Researcher: The target is ribonuclease Z from Ignavibacteriota: MNIKFIGTGSGLTSVERFHSSFLITSSDYKVLVDCGDGISKALLYQNIDFNSINAVIISHLHADHFAGLPSLLTQMKLTGRKEKLKIYVHESNSGFIKDFIQHSYLLAERFPFEFEIIPFSEEKEIFLSDKFFFLSKRNSHLNKYKENKSSVGLSFTSLSFLFKDSQNSVIYTGDVGNDNDLFLFDEKVDWFITEITHISFNGLIKLIDKRYAEKIILTHLDKESDKVILELRKHSDIETEKTEIIIASDGFELNHYNSNCL

The starting nanobody is: QVKLQESGGGLVQPGESLTLSCAVSVRLSSILILGWYRQAPGKQREMVASIGLSDGTLYLDSVKGRFTVSRDNTKNTVKLQMNSLKPEDTAIYYCNAVPLNIRLAYDYWGQGTQVTVSS

Backbone model:
């Protein structure tokens, strides 16, 4: 399994970091996880062929995670894509995503390729390709909006993921609501990918101490995340002895055959 | 390999100001954390000020409000503005850099520049 970080920024637009997204490659099968605004330009910066992407997965419906989908489809059309694209969306959001694409004037009969909106349920294994699957669980990230009267009819669906293939296992928290969302999967993995914006410093230390992963990768970063990282570095004795901690940037790669294994 | 070169140290009177500068051999977009540490004679090296890639900052409590860390991506420099200097600020000041995409504990150091505040 190879993971390339396409964007490592928060919902606040920045010059240095595109909105959070990464590309998983398993045996030449490529899955883009999240596709926020600016995703098409972020992919160009990483020299990714749009038409090499086999599937897209959307974690939740904040603009920095999904709003670039119509633009990405436009790029695939303009660059002559021929292969089918699969778009995995939680079943509670699939109707909205279909409407969003339709109201963007992206009409299926005008495309040189097929794209399919695939609704999925949490807590079920979803096979992307042979021996490559994900499992999702609901987190609390969007629960704060339930108190707002104008939120009536919204799904509040926000997902954390476990990705597995024959070589590697990865947890991606998505955006979380609190520290408890770090522990939705009771499984040791090779890589643990999380944001740190919505968790306490003690929650991060607890995650490190649990030895869930060989590497913890921090993403979804901004000015407030920098303060947490700087504080973590002051107390870094825990990271050096138990778990490797890496702060991702755009274009960072994780792989099974990294040259650092020599 | 990141090379760091400090400048702007010197001898000053209490209450005066001084600006330290650190030239960085690579683009600052490839550096996760830039910071200033100091070491007084017979004391351990301590973090004075640090700045992250997204401009988040952290300061030593005794310098908070007097010192300001900033970076200039165009000039590949990090600066420490030191105001209201006190004799206890006398130390060798070191620039520090943590590169992106490697272990958080991995870093590079400059040679240091002397700051002396007369008593």
């Amino acid at each position: 399994m190879n993971i390339k970080f396409i964007g490592t920024g928060s919902g606040l637009t920045s010059v240095e970091r595109f909105h959070s997204s990464f590309l998983i490659t398993s045996s030449d099968y490529k899955v883009l996880v999240d596709c926020g605004d600016g995703i098409s330009k972020a992919l160009l910066y990483q020299n990714i062929d749009f038409n090499s992407i086999n599937a897209v997965i959307i974690s939740h419906l904040h603009a920095d995670h999904f709003a670039g989908l119509p633009s990405l489809l436009t790029q695939m059309k303009l660059t002559g894509r021929k292969e089918k694209l699969k778009i995995y969306v939680h079943e509670s959001n699939s109707g909205f995503i279909k409407d969003f694409i339709q109201h963007s004037y992206l009409l299926a009969e005008r495309f040189p390729f097929e794209f399919e909106i695939i609704p999925f349920s949490e807590e079920k294994e979803i096979f992307l390709s042979d021996k490559f699957f994900f499992l999702s669980k609901r987190n609390s990230h969007l629960n704060k909006y339930k108190e707002n009267k104008s939120s009536v009819g919204l799904s509040f669906t926000s997902l954390s993921f476990l990705f597995k293939d024959s070589q590697n296992s990865v947890i991606y928290t998505g955006d979380v609501g609190n520290d408890n969302d770090l522990f939705l999967f009771d499984e040791k993995v090779d890589w643990f990918i999380t944001e740190i914006t919505h968790i306490s410093f003690n929650g991060l230390i607890k995650l490190i101490d649990k030895r869930y992963a060989e590497k913890i990768i921090l993403t979804h970063l901004d000015k407030e995340s920098d303060k947490v990282i700087l504080e973590l570095r002051k107390h870094s004795d825990i990271e050096t002895e138990k778990t490797e901690i890496i702060i991702a940037s755009d274009g960072f790669e994780l792989n099974h055959y990294n040259s650092n294994c020599l | 390999q990141v090379k760091l070169q400090e400048s702007g140290g010197g001898l000053v009177q209490p209450g005066e100001s001084l600006t330290l500068s650190c030239a960085v051999s690579v683009r600052l977009s490839s550096i996760l954390i830039l910071g200033w540490y100091r070491q007084a004679p017979g004391k351990q090296r301590e973090m004075v000020a640090s700045i992250g890639l997204s401009d988040g900052t952290l300061y030593l409590d005794s310098v908070k409000g007097r010192f300001t860390v900033s970076r200039d991506n165009t000039k590949n420099t990090v600066k420490l503005q030191m105001n209201s200097l006190k004799p206890e600020d006398t130390a060798i000041y070191y620039c520090n850099a943590v590169p992106l995409n490697i272990r958080l504990a991995y870093d590079y150091w400059g040679q240091g520049t002397q700051v002396t505040v007369s008593s």

Modeller: All structures here are predicted, and the binding outcomes are computed from them, not measured.

Researcher: The first trial is G52K in the nanobody's CDR2, numbering sequentially along each chain. What happens?

Modeller: Predicted binding is greatly reduced. Gly52 lies at the edge of contact with target Asp226 and Leu230, and with lysine the nanobody cannot be placed reliably. There may be no room for a long side chain.

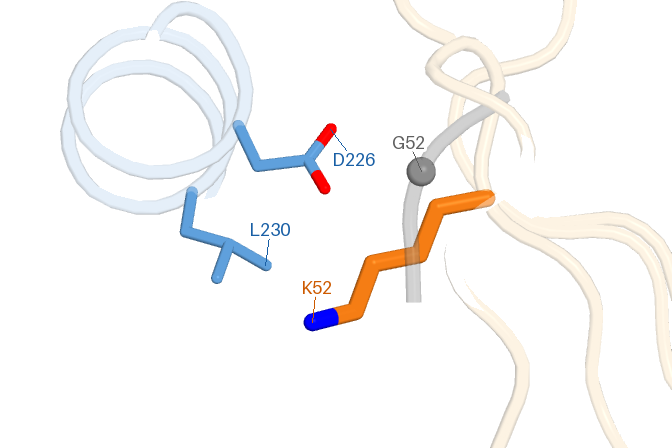
G52K beside target Asp226 and Leu230, with the old residue gray, the new one orange and the target's residues blue. Dashes in these pictures mark polar contacts in a single prediction; the description keeps to bonds found in a majority of the models.

Researcher: What about S54D in the same loop?

Modeller: It is predicted to bind worse. Ser54 rests against target Asp222 and makes a backbone hydrogen bond to Asp226. The mutant has no dependable modelled complex, plausibly because those two acids repel an added carboxylate.

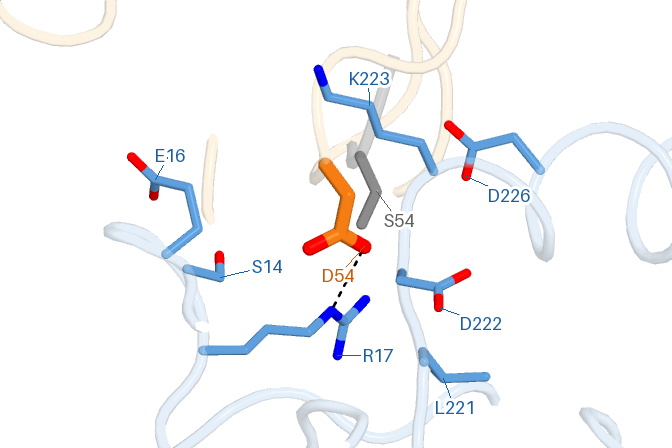
S54D with nearby target residues, including Asp222, Lys223 and Asp226.

Researcher: And L32V in CDR1?

Modeller: Predicted binding is essentially unchanged. Valine keeps leucine's hydrophobic contact with target Ile247, so a shorter aliphatic group seems sufficient, though some contacts shift elsewhere. The starting design remains the running best.

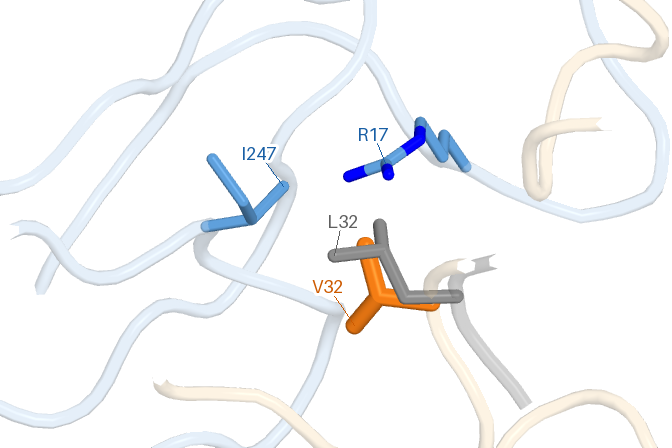
L32V near target Arg17 and Ile247.

Researcher: What does I102H in CDR3 do?

Modeller: Predicted binding is greatly improved, and the mutation is carried forward. Isoleucine only grazes target Ile245 and Ile246, and histidine adds just a brush with Ile247. Elsewhere, binder Ile33 gains target Ile229, binder Ser54 trades target Asp222 for Lys223, and binder Leu53 loses its backbone hydrogen bond to Asp226. These shifts do not clearly explain so large a gain.

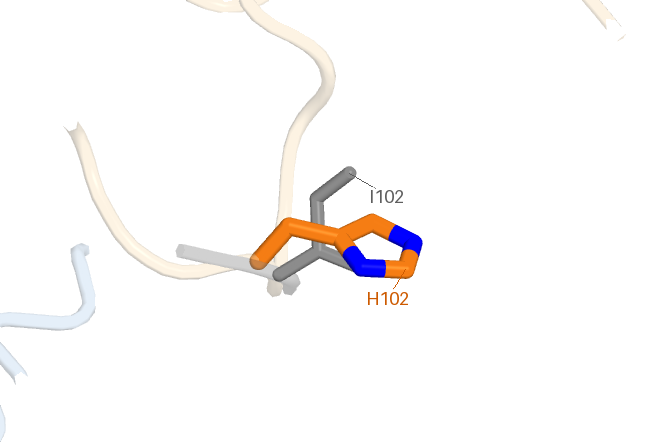
I102H, with no target residue close enough to be drawn.

Researcher: How does L58Y in CDR2 fare?

Modeller: By the model, it is far less likely to bind. Leu58 lies against Leu230 and Lys234 on a target helix. Tyrosine keeps both and adds a hydrogen bond to Lys234, but binder Ile33 loses target Ile229. The bulky ring may shift how the nanobody sits, at a cost the new bond cannot repay.

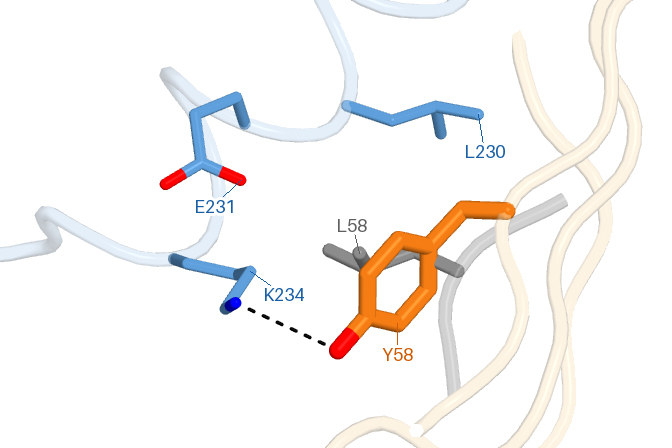
L58Y beside target Leu230, Glu231 and Lys234.

Researcher: What comes of R103G in CDR3?

Modeller: It is predicted to bind better and joins I102H in the running best. Arginine leans on Glu244 in a target strand, whereas glycine hydrogen-bonds to it through the backbone. The binder's framework Tyr37 gains hydrogen bonds to target Arg233 and Asp237, and its Leu58 reaches target Glu231. Removing the long side chain may let the nanobody settle closer.

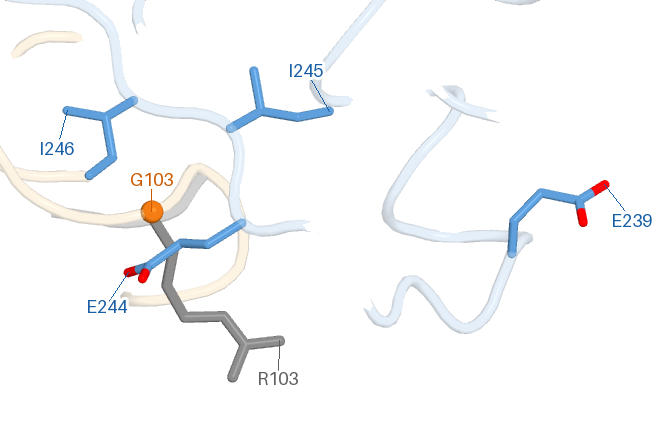
R103G with target Glu239, Glu244, Ile245 and Ile246.

Researcher: And G103A at that same position?

Modeller: That is predicted to impair binding, so glycine stays. Alanine touches target Glu244 without the backbone hydrogen bond. Binder Tyr37 loses its bond to target Arg233, and binder Leu58 loses Glu231 and Lys234, suggesting that a small change here can disturb the fit along the target helix.

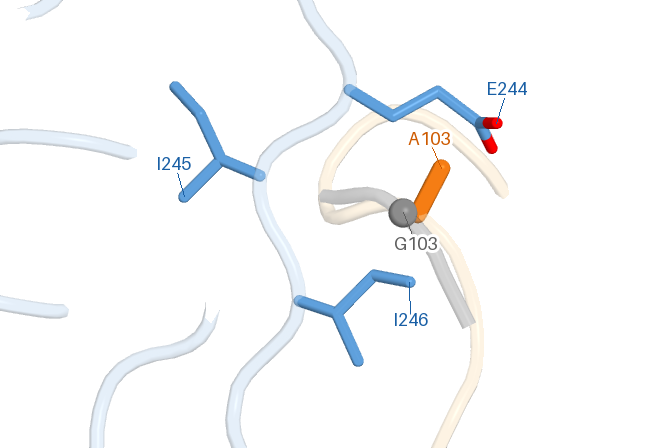
G103A near target Glu244, Ile245 and Ile246.

Researcher: What about N96V, at the base of CDR3?

Modeller: Predicted binding stays about level, and the mutation is not kept. Asn96 hydrogen-bonds to target Arg233, which valine hardly reaches. That bond appears dispensable, perhaps because other binder residues also hold this arginine.

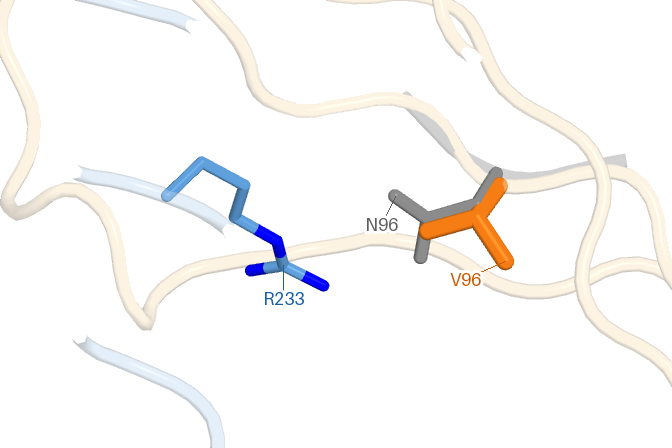
N96V beside target Arg233.

Researcher: How about A105S, further along CDR3?

Modeller: It makes no real difference to predicted binding, so alanine stays. Alanine skims target Arg233, and serine skims both Arg233 and Ser236. The added hydroxyl seems to find no firm partner.

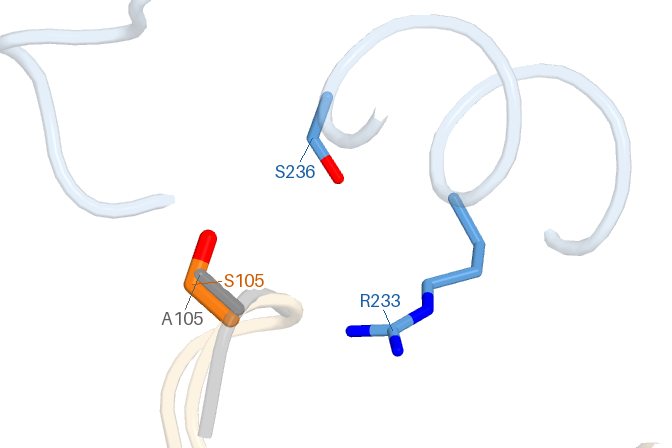
A105S with target Arg233 and Ser236.

Researcher: Back in CDR1, what does L32W do?

Modeller: It is predicted to bind much worse. Leu32 now nestles against target Ile229 and Ile247. Tryptophan keeps both and reaches Leu221, but binder Tyr37 loses both hydrogen bonds and binder Leu58 loses target Glu231. Since valine is tolerated in the starting design, bulk is the likely problem: the ring may lever other residues away.

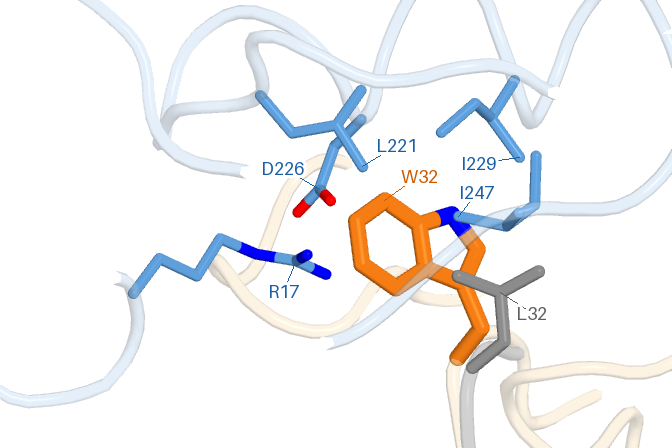
L32W among target residues including Leu221, Ile229 and Ile247.

Researcher: What happens with G103S in CDR3?

Modeller: Predicted binding is about unchanged, and glycine is retained. Like alanine, serine contacts target Glu244 without the backbone hydrogen bond, yet here the other contacts survive. Neither glycine nor that bond seems essential, and a small polar group may suit this acidic neighbor better than a methyl.

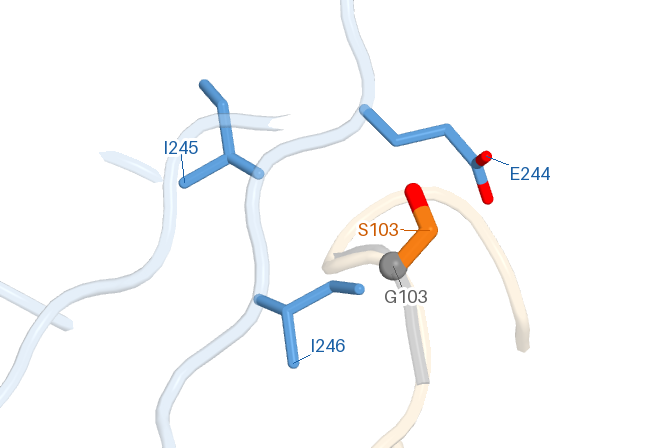
G103S near target Glu244, Ile245 and Ile246.

Researcher: And S50R in CDR2?

Modeller: Predicted binding falls sharply. Ser50 now makes only glancing contact with target Leu230. Arginine presses against Leu230 and Arg233, bringing two positive charges together, and binder Tyr37 and Asn96 both lose their hydrogen bonds to Arg233. Repulsion and crowding probably both contribute.

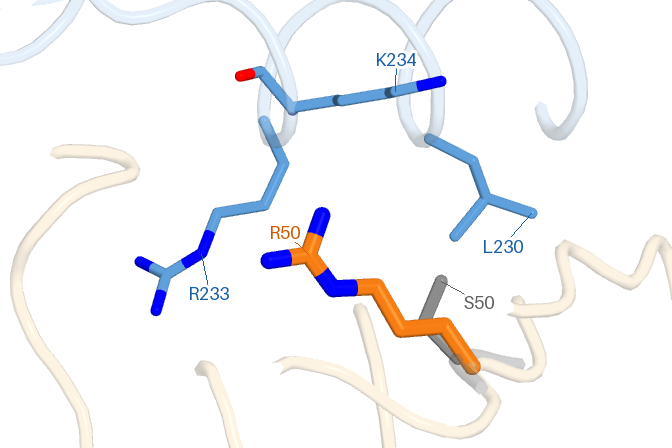
S50R beside target Leu230, Arg233 and Lys234.

Researcher: How does L104V in CDR3 turn out?

Modeller: The model makes it much less likely to bind. Leu104 fits against target Leu232 and Ile245, while its backbone bonds to Arg233 and to the backbone of Ile245. Valine keeps those bonds and adds one to Glu239, but loses the packing against Ile245. Leucine's longer hydrophobic reach, spanning helix and strand, seems to matter more than extra hydrogen bonding.

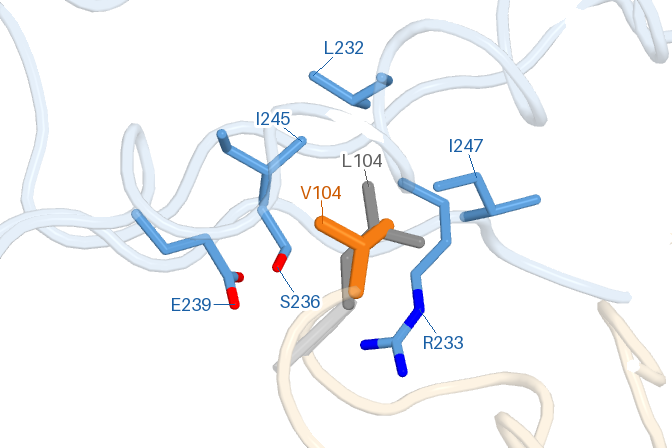
L104V among target residues including Leu232, Arg233, Glu239 and Ile245.

Researcher: What about L58V in CDR2?

Modeller: Predicted binding is reduced. Leu58 spans target Leu230, Glu231 and Lys234, whereas valine reaches only Leu230. Binder Tyr37 also loses its bond to target Asp237. Taken with tyrosine, this suggests a site that needs leucine's length without a ring's bulk.

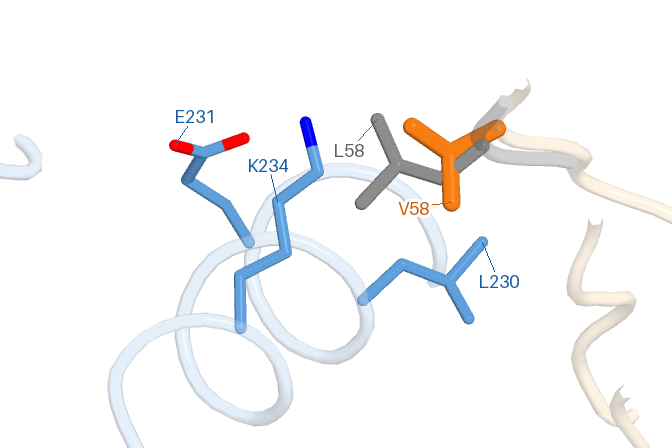
L58V beside target Leu230, Glu231 and Lys234.

Researcher: What does L100D in CDR3 give?

Modeller: It is predicted to impair binding severely. Leu100 rests on Ser249 in a target loop. Aspartate keeps that contact and adds a hydrogen bond, but binder Leu32 and Ile33 both lose target Ile229, and binder Tyr37 loses its bond to Arg233. Partly shielding a charge from water may cost more than the new bond returns.

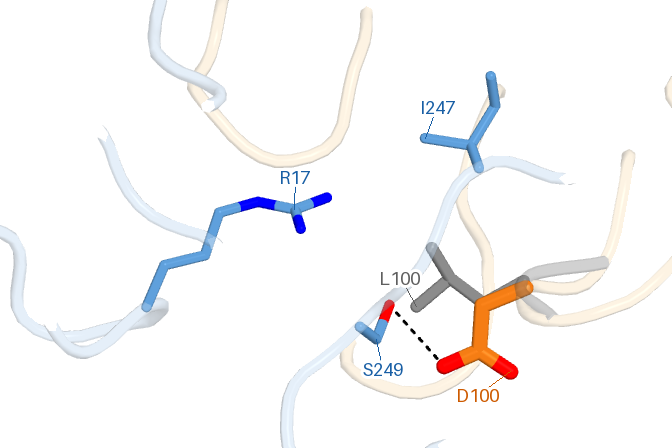
L100D with target Arg17, Ile247 and Ser249.

Researcher: And L53K in CDR2?

Modeller: By the model, it is about as likely to bind, so leucine stays. Leucine brushes target Arg17 and Asp226, while lysine brushes Glu16 and Asp226. No salt bridge forms, so merely being near acids seems to earn a positive charge little.

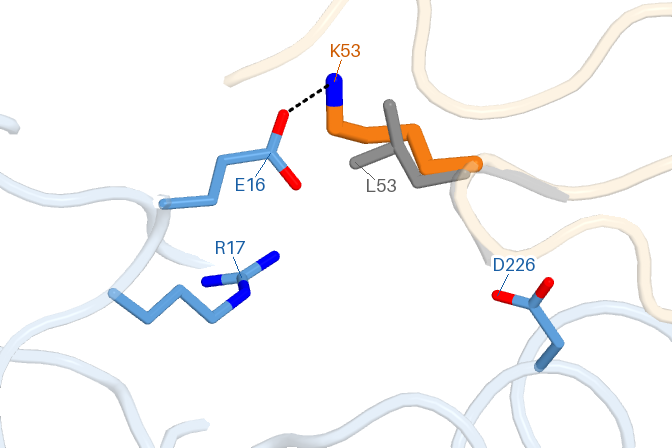
L53K near target Glu16, Arg17 and Asp226.

Researcher: How does I51F in that loop fare?

Modeller: It is predicted to bind worse. Both residues have only marginal contact with target Leu230, yet with phenylalanine, binder Tyr37 loses its bonds to target Arg233 and Asp237. The effect looks indirect, perhaps through the ring disturbing the nanobody's own packing.

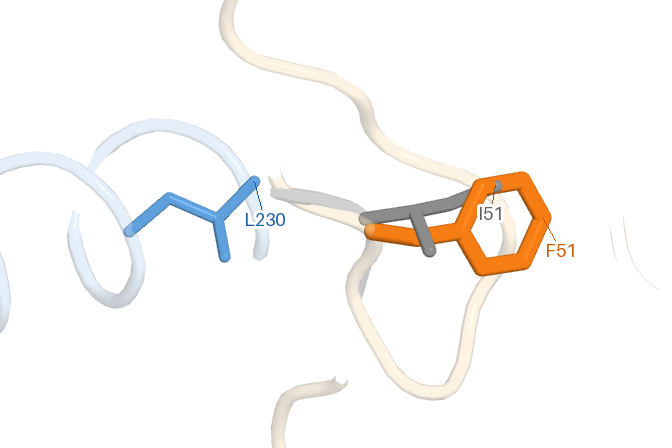
I51F beside target Leu230.

Researcher: Which design is best overall?

Modeller: The one carrying I102H and R103G, which is predicted to bind far better than the start: QVKLQESGGGLVQPGESLTLSCAVSVRLSSILILGWYRQAPGKQREMVASIGLSDGTLYLDSVKGRFTVSRDNTKNTVKLQMNSLKPEDTAIYYCNAVPLNHGLAYDYWGQGTQVTVSS

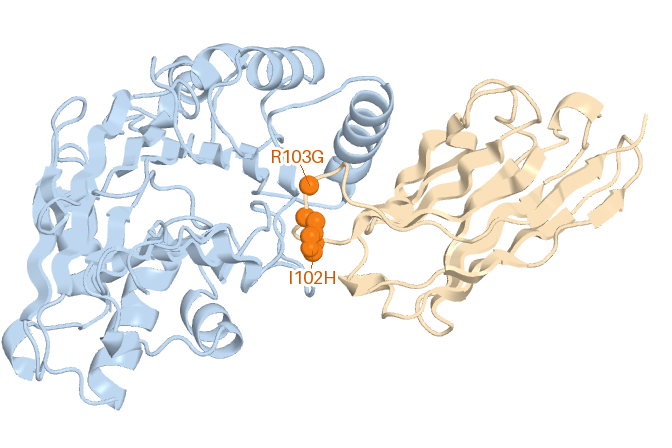
The whole final complex, with the target pale blue, the binder pale orange, and I102H and R103G as orange spheres.

Researcher: What does this target want from a binder?

Modeller: The predictions favor well-sized aliphatic side chains: binder Leu104 against target Leu232 and Ile245, binder Leu58 across target Leu230, Glu231 and Lys234, and leucine or valine at binder position 32 against target Ile247. In CDR3, they prefer leucine to aspartate at 100, histidine to isoleucine at 102 for unclear reasons, and glycine or serine at 103.

Polar contacts surround this packing. Target Arg233 takes a salt bridge from binder Asp107 and a hydrogen bond from binder Tyr37, target Asp226 bonds to the backbone of binder residues 54 to 56, and target Ser249 bonds to binder Asn101.

On the binder, the predictions argue against aromatic bulk at 32, 51 and 58, shortening to valine at 58 or 104, and arginine or alanine at 103. They also disfavor long positive side chains at 50 or 52 and aspartate at 54. An added hydrogen bond is not expected to compensate for a poorer fit.